**Biochemist:** The target is the endoribonuclease YbeY from an Omnitrophica bacterium, and the binder is a nanobody. It covers a patch where a helix, several strands and the loops beside them meet: greasy in the middle, with charged residues around it. Here are the two sequences, numbered simply along each chain.

Target: MKIEITNRQKIKRVNLKQLRRYLTKTARLLSISGKKISLLLCDNKLITDLNQRYFKKARPTDVIAFNLSDCFDPDYLGEVVVSVEEAVKVSGQLDLPWQEELLLYCVHGVLHLLGYDDRSKIKRAAMEKKQLQIMRVIK

Starting nanobody: DVQLVESGGGLVQPGGSLRLSCAASESSFIPAIDAWYRQGPGEQRELVAVILLSGVTKYADSVKGRFTISRDNAKNMVYLLMSNLRPEDTAVYYCNRDGAEPWGQGTQVTVSS

Co-folded model of the target and the binder:
């Protein structure tokens, strides 16, 4: 999978090479190795502004996914926006490495680009199970 | 409501260049998904170029290599640099943010020998 990463945050020094490697493995597991995505790493200020603009919610979120598969390139899935700041905050509350929380947000965004849905409790639980299965294999 | 105003169109010869401008009324520094569309006579409006939240650009095959979309967030401006223009590029060009209504009046580009 071709992954174009843009880093617009200074919260943590993210190992972009390793992140790209994990997401390439994710793509193989999901049978999307020939697809392309854009990944934007940001802070809570930016993702809150985007959440308000696109979803009318003036609060931080962990990940936003924009499906753009019908734009120009049938191999381009879309753009995933992930808050590194939220990953640090949540991981601290859960006593987990922030790098793992960040990777989970990226995997979550990729699943959304593939049409996975977390709007109901049943769908959310199924999506979370899929995310954990992926995380165990790619690390 | 964001108002988008297109400008910079005109009459040019084949092979010529133009730069279109799109002014947005909001004064936000946050990026948006901005795009240029065009509509030729009797045709449907078609997407020509898009610039994503990250700054990644995508183009229709018909304009790839000839057109460049760019954005200046500080000035809240979106541009379309068109080079090596062809008669088939004749259209009204519209900028749009997030694919949403309302559409502006557009700016006419006419490429004619």

How does the starting nanobody sit there?

**Structural biologist:** One caution first: the structures and the binding effects we discuss are all computed, and nothing has been tested at the bench.

In the model, CDR1 lies along the target's helix, where binder E26 forms a salt bridge with target R53 and P31 packs against L46. CDR2 fills the greasy middle: binder L52 meets target L68, Y76 and E79, while L53 packs on L50, F66 and E79. The backbones of L53 and S54 hydrogen-bond to target R8 and E79. CDR3 reaches Y54 through binder D98, and R97 sits near R53, positive beside positive. The starting nanobody is our first working design.

**Biochemist:** Take E26W first. E26 has that salt bridge with target R53. How does binding shift, if at all?

**Structural biologist:** It shifts downward in the prediction, so the working design stays. The variant's pose is too uncertain to read contacts from. Still, tryptophan has no negative charge to offer R53, which may be the problem.

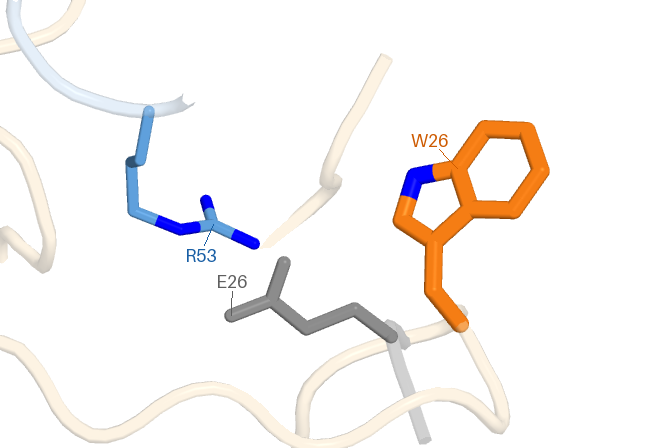
E26W, with the old side chain in gray, the new one in orange and target residue R53 in blue. These views use one predicted model apiece and draw its polar contacts as dashes; the text follows the consensus of the predictions, so the two can differ.

**Biochemist:** Next, P31G+R97F. P31 packs on target L46, and R97 faces R53 with a like charge. Is the pair an improvement over the working design?

**Structural biologist:** No, it's a large step backward by prediction, and it is set aside. The model gives no trustworthy pose, so the contacts can't explain the loss or divide it between the two mutations. Glycine does have no side chain to cover L46, which may contribute.

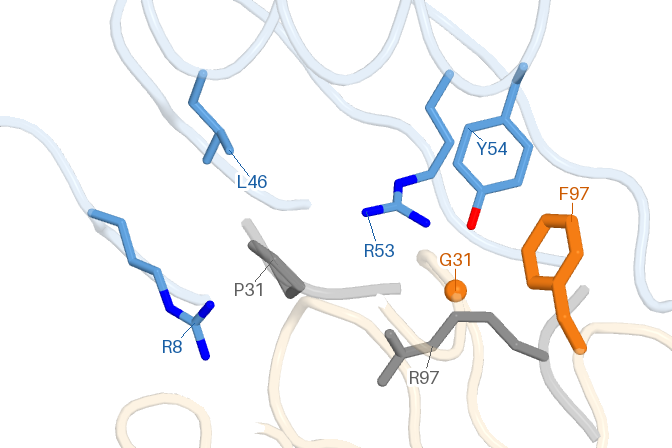
P31G and R97F laid onto the earlier design's pose, with target residues R8, L46, R53 and Y54.

**Biochemist:** Now R97E alone, which puts a negative charge where R97 sits close to target R53. Does it help or harm?

**Structural biologist:** It harms, according to the prediction, and the working design is unchanged. On charge alone, glutamate beside R53 should be welcome. The pose is again unreliable, so the contacts leave this result unexplained.

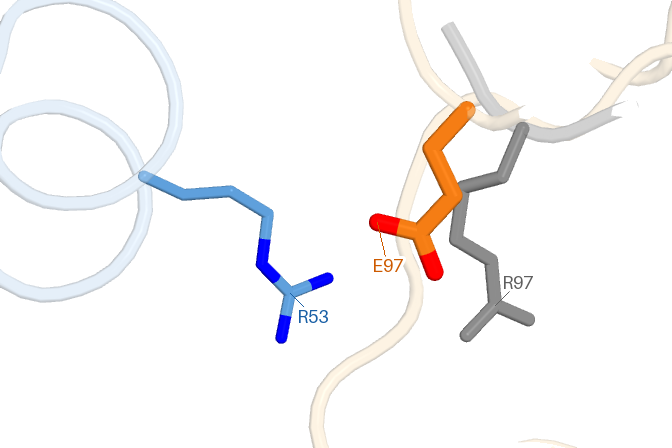
R97E near target residue R53.

**Biochemist:** True or false: L52A+V56T makes a weaker binder? L52 packs on target L68, Y76 and E79, and V56 on E4.

**Structural biologist:** True, and much weaker in the prediction, so neither mutation is kept. There's no dependable pose to inspect. A likely factor is size: alanine offers far less greasy surface than leucine. The trial can't separate that from the change at V56.

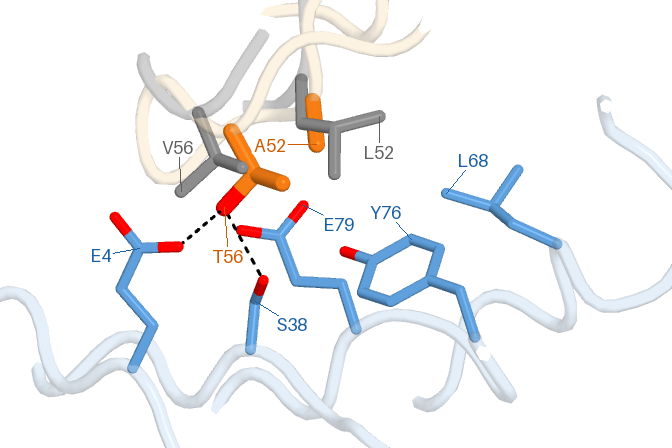
L52A and V56T, with target residues E4, S38, L68, Y76 and E79.

**Biochemist:** On to CDR3 with D98L+G99F. D98 hydrogen-bonds to target Y54 and packs on it; G99 has no steady contact. How does binding shift?

**Structural biologist:** Upward, by prediction, and the pair is carried forward into a new working design. L98 now packs on target L68, while F99 itself makes no lasting contact. Nearby, binder L47 gains C71, and R97 packs on R53 and hydrogen-bonds to Y54 through its backbone. V56 loses E4. Greasy L98 probably suits L68 better than a charged aspartate would, but the two mutations weren't tried apart.

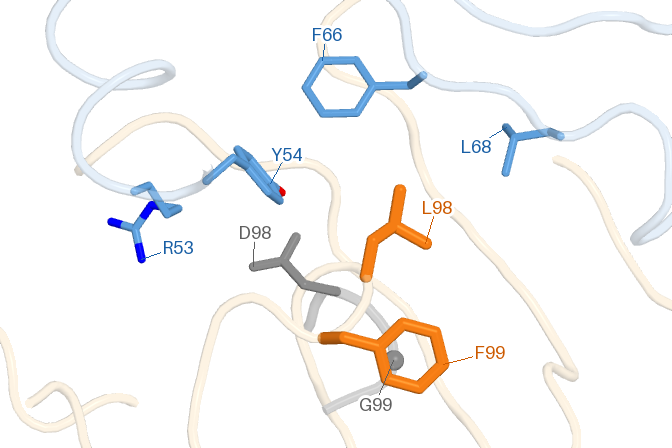
D98L and G99F, with target residues R53, Y54, F66 and L68.

**Biochemist:** In that design P31 packs on target L46 and D49, with a backbone hydrogen bond to R53, and A100 packs on Y54. Is P31I+A100G an improvement?

**Structural biologist:** No, the prediction has it far behind, and the working design stands. I31 only grazes R8, L46, L50 and R53, and G100 loses Y54. F99 picks up Y54 and F66, and V56 regains E4, yet that doesn't compensate. The lost proline and alanine contacts may explain the drop, though not which mutation matters more.

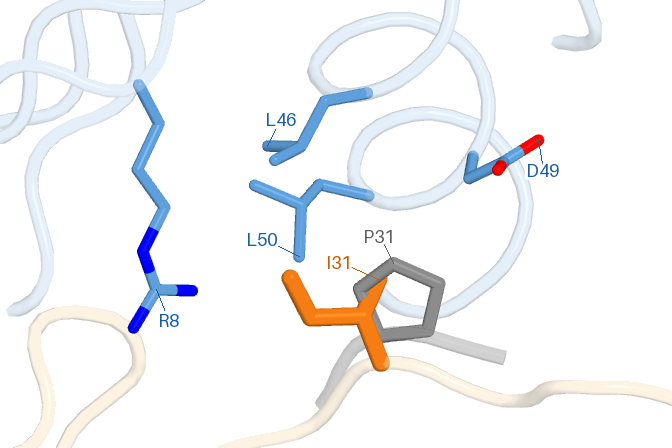
P31I, with target residues R8, L46, D49 and L50.

**Biochemist:** E101 forms a salt bridge with target R53. Tell me plainly, does E101H help or harm?

**Structural biologist:** It harms, the model predicts, so E101 stays. H101 has no steady contact with the target. F99 gains Y54, F66 and L68, but R97 loses its backbone bond to Y54. Losing the negative charge opposite R53 is the likeliest cause.

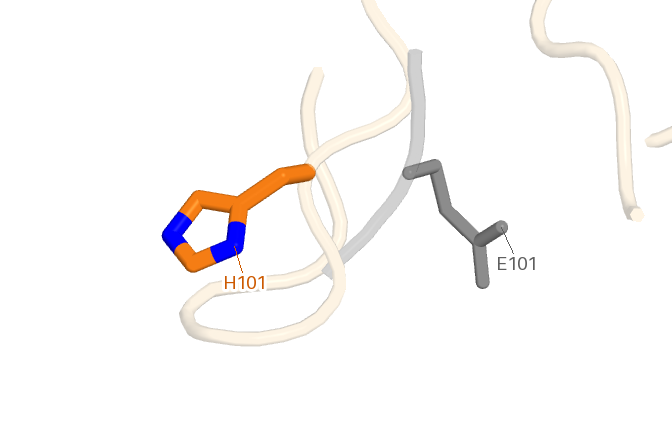
E101H, with the old binder laid onto the new pose; no target residue is close enough to be drawn.

**Biochemist:** True or false: E26Q+R97E weakens the binder? E26 has its salt bridge with R53; R97 packs on R53 despite the like charge and reaches Y54 through its backbone.

**Structural biologist:** True, it is predicted to be weaker, and the pair is dropped. E97 does form a salt bridge with R53, but Q26 touches nothing steadily. P31 loses its backbone bond to R53, A32 its packing there, and A100 its contact with Y54. My inference is that one new charge pair can't repay those losses.

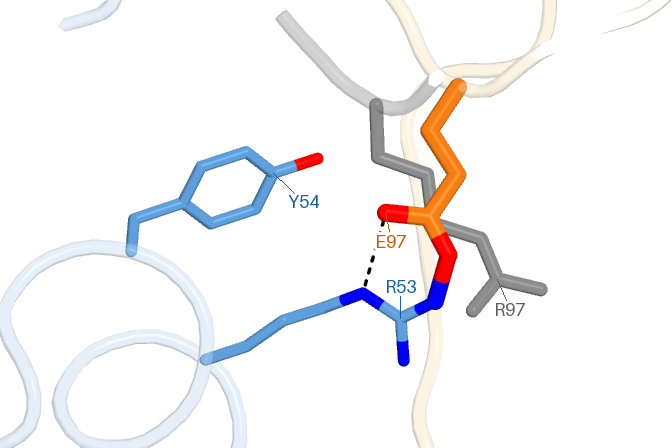
R97E, with target residues R53 and Y54.

**Biochemist:** K58L, then. K58 packs on target F72 and Y76. How does binding shift?

**Structural biologist:** Upward in the prediction, and L58 joins the working design. It packs on the same two residues, and S54 gains a hydrogen bond to S38. Some contacts disappear: E26's salt bridge, R97's backbone bond to Y54 and L98's packing on L68. A greasy side chain probably suits these aromatic neighbors better than a charged one.

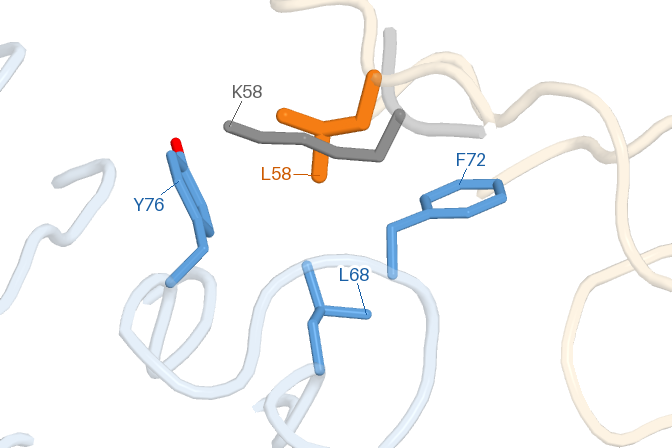
K58L, with target residues L68, F72 and Y76.

**Biochemist:** Is S54D+L58K an improvement over that? S54 packs on T6, hydrogen-bonds to S38 and E79, and its backbone bonds to R8 and E79. L58 packs on F72 and Y76.

**Structural biologist:** No, it's a large step backward by prediction, and the working design remains. D54 keeps T6, S38 and the backbone bond to E79, but loses R8 and brings a negative charge close to E79. K58 still packs on F72 and Y76. Repulsion from E79 is a reasonable suspect, alongside the return of lysine, which had already looked the poorer choice.

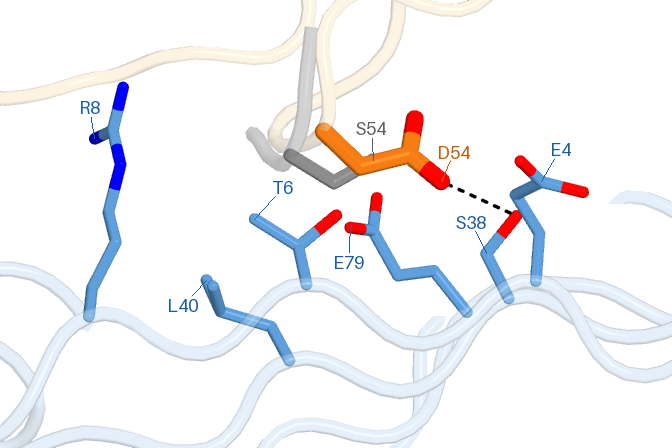
S54D, with target residues E4, T6, R8, S38, L40 and E79.

**Biochemist:** L52 comes up again, in L52A+V56I. L52 packs on L68, Y76 and E79; V56 only brushes E4, S38 and Y76. Help or harm?

**Structural biologist:** Harm, in the prediction, so both old residues stay. A52 keeps E79 alone, while I56 packs on Y76. E26 regains its salt bridge, but V50 loses F72, L53 its backbone bond to R8, and S54 its packing on T6. Alanine is probably too small to fill leucine's place.

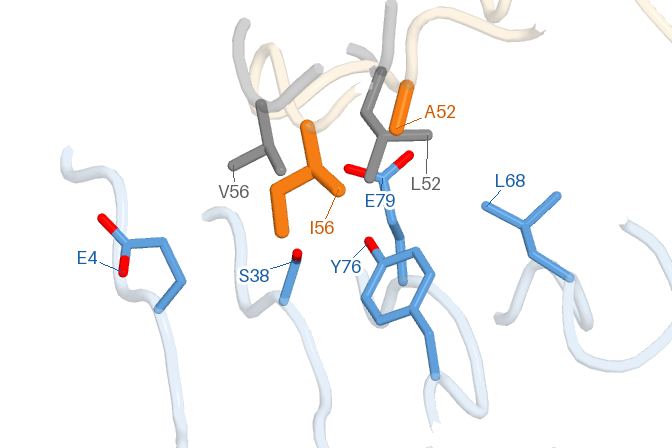
L52A and V56I, with target residues E4, S38, L68, Y76 and E79.

**Biochemist:** True or false: S54T+V56D makes a weaker binder? S54 has its contacts with T6, R8, S38 and E79, and V56 its glancing ones.

**Structural biologist:** True, and much weaker as modelled; the working design is untouched. T54 keeps the backbone bonds to R8 and E79 but loses T6 and the side chain's hydrogen bonds to S38 and E79. D56 merely grazes S38, and P31 loses L46. Threonine's extra bulk may disturb a snug spot, though the aspartate could be equally to blame.

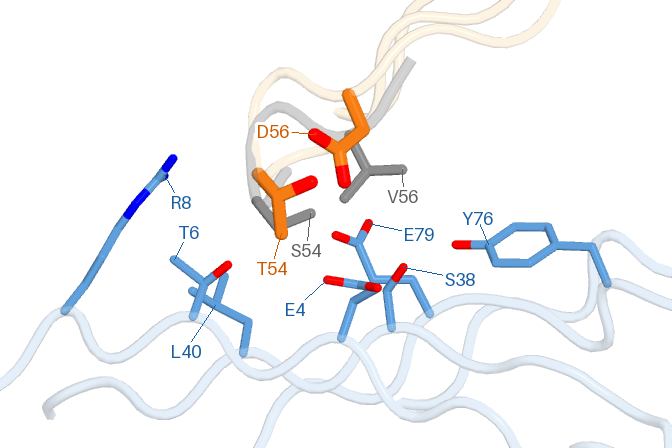
S54T and V56D, with target residues E4, T6, R8, S38, L40, Y76 and E79.

**Biochemist:** Now L53Q+Y59H. L53 packs on target L50 and F66, with backbone bonds to R8 and E79; Y59 barely meets F72. How does binding shift?

**Structural biologist:** Downward, the model predicts, and neither mutation is adopted. Q53 keeps both backbone bonds and packs on L40 and L50, but loses F66. H59 is as marginal as Y59 was. A polar side chain among greasy residues is the likely weakness.

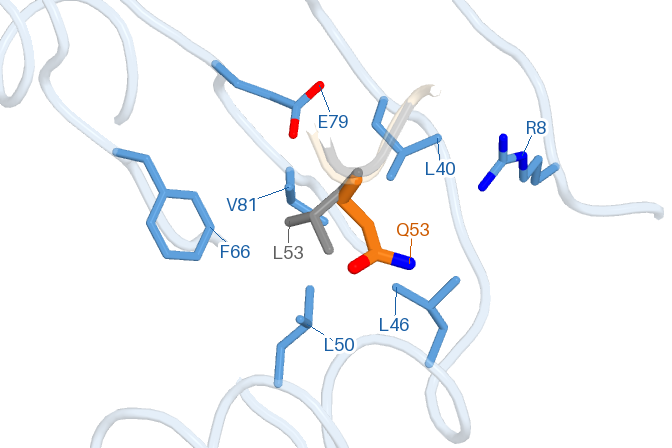
L53Q, with target residues R8, L40, L46, L50, F66, E79 and V81.

**Biochemist:** Same position, different partner: L53I+F99L. L53 has the contacts you just described, and F99 packs on target C71. Is this an improvement?

**Structural biologist:** Yes, a predicted improvement, and the pair enters the working design. I53 keeps its backbone bonds and packs on L40, L50 and F66. L99 touches nothing steadily. Elsewhere, E26 and E101 both form salt bridges with R53, and A100 packs on Y54. The regained charge pairs may account for the gain, but it can't be credited to either mutation alone.

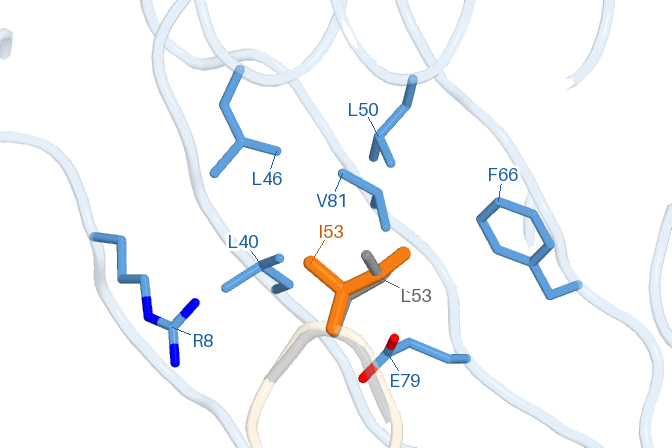
L53I, with target residues R8, L40, L46, L50, F66, E79 and V81.

**Biochemist:** Does P31W+A32E help or harm? P31 packs on L46, D49 and L50 and bonds to R53 through its backbone; A32 packs on R53.

**Structural biologist:** It harms, by prediction, and the working design holds. W31 packs on R8 and L46 but loses the rest. E32 gains a salt bridge with R53, just as E26 loses its own, and I30 and R97 stop packing there. Tryptophan's bulk may well push the loop out of a good fit.

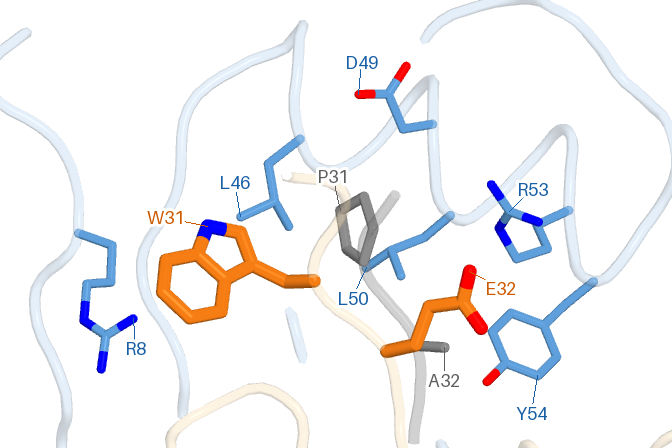
P31W and A32E, with target residues R8, L46, D49, L50, R53 and Y54.

**Biochemist:** True or false: Y59F+R97Y weakens the binder? Y59 barely meets F72, and R97 packs on R53 despite the like charge.

**Structural biologist:** False; predicted binding barely shifts, and the pair isn't carried forward. F59 is still marginal, and Y97 still packs on R53. A100 loses Y54 and E101 its salt bridge. Perhaps removing the like charge offsets those losses.

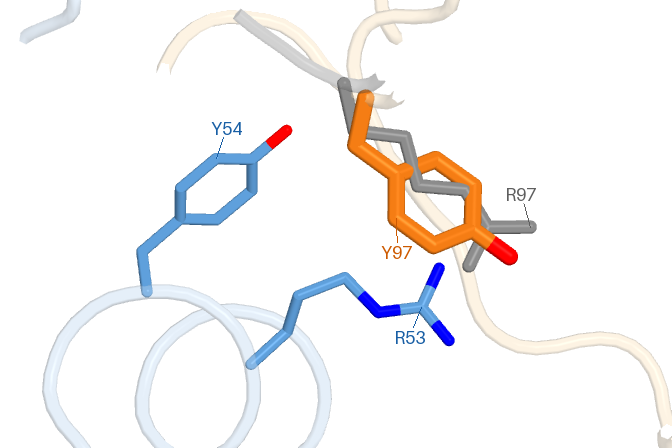
R97Y, with target residues R53 and Y54.

**Biochemist:** And I53L+S54G? I53 packs on L40, L50 and F66, S54 has its network with T6, R8, S38 and E79, and both use their backbones. How does binding shift?

**Structural biologist:** It doesn't, to any real extent, in the prediction, so the working design stays as it is. L53 keeps its backbone bonds and packs on L40, L50 and E79. G54 retains only the backbone bond to E79. Leucine and isoleucine are similar in size and greasiness, which may be why little changes, but the loss of serine's contacts without a penalty is unexplained.

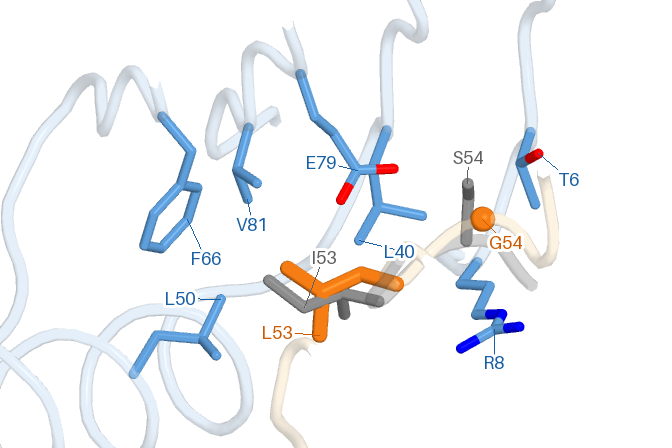
I53L and S54G, with target residues T6, R8, L40, L50, F66, E79 and V81.

**Biochemist:** So which design comes out on top?

**Structural biologist:** The one carrying L53I, K58L, D98L and G99L, predicted to bind far better than the starting nanobody.

Best design: DVQLVESGGGLVQPGGSLRLSCAASESSFIPAIDAWYRQGPGEQRELVAVILISGVTLYADSVKGRFTISRDNAKNMVYLLMSNLRPEDTAVYYCNRLLAEPWGQGTQVTVSS

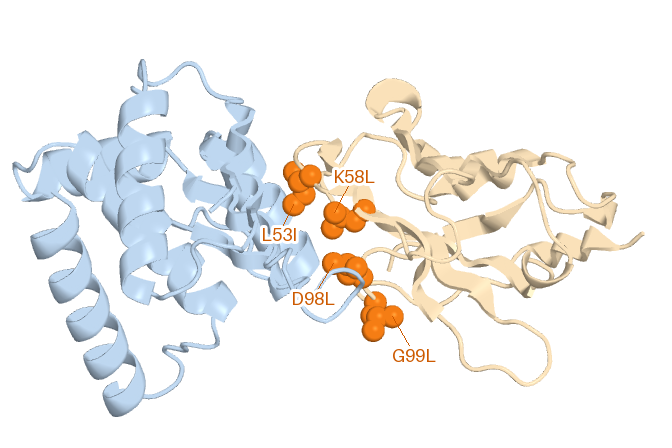
The whole complex, target in pale blue and binder in pale orange, with the side chains that differ from the start as orange spheres.

**Biochemist:** What does this target want from a binder, then?

**Structural biologist:** The predictions favor a greasy CDR2 center. Position 52 wants leucine's size against L68, Y76 and E79; both trials with alanine there lose, though each also changes V56. Position 53 wants isoleucine or leucine near L40, L50 and F66, and glutamine looks poor. At 58, leucine beats lysine beside F72 and Y76, the clearest lesson because it was tested alone.

Position 54 sits close to E79, so avoid a negative charge. Serine is the safe choice; threonine fared badly alongside V56D, while glycine was tolerated alongside I53L.

Around R53, the predictions favor keeping the acids at 26 and 101. E101H alone does harm, as does E26W, although E26's salt bridge comes and goes between models. More acid isn't automatically better: glutamate at 97 loses both times, and at 32 it loses alongside P31W.

Keep proline at 31, since glycine, isoleucine and tryptophan all come out worse, each with a partner mutation. Leucines at 98 and 99 belong to the best design, but their separate contributions remain unknown.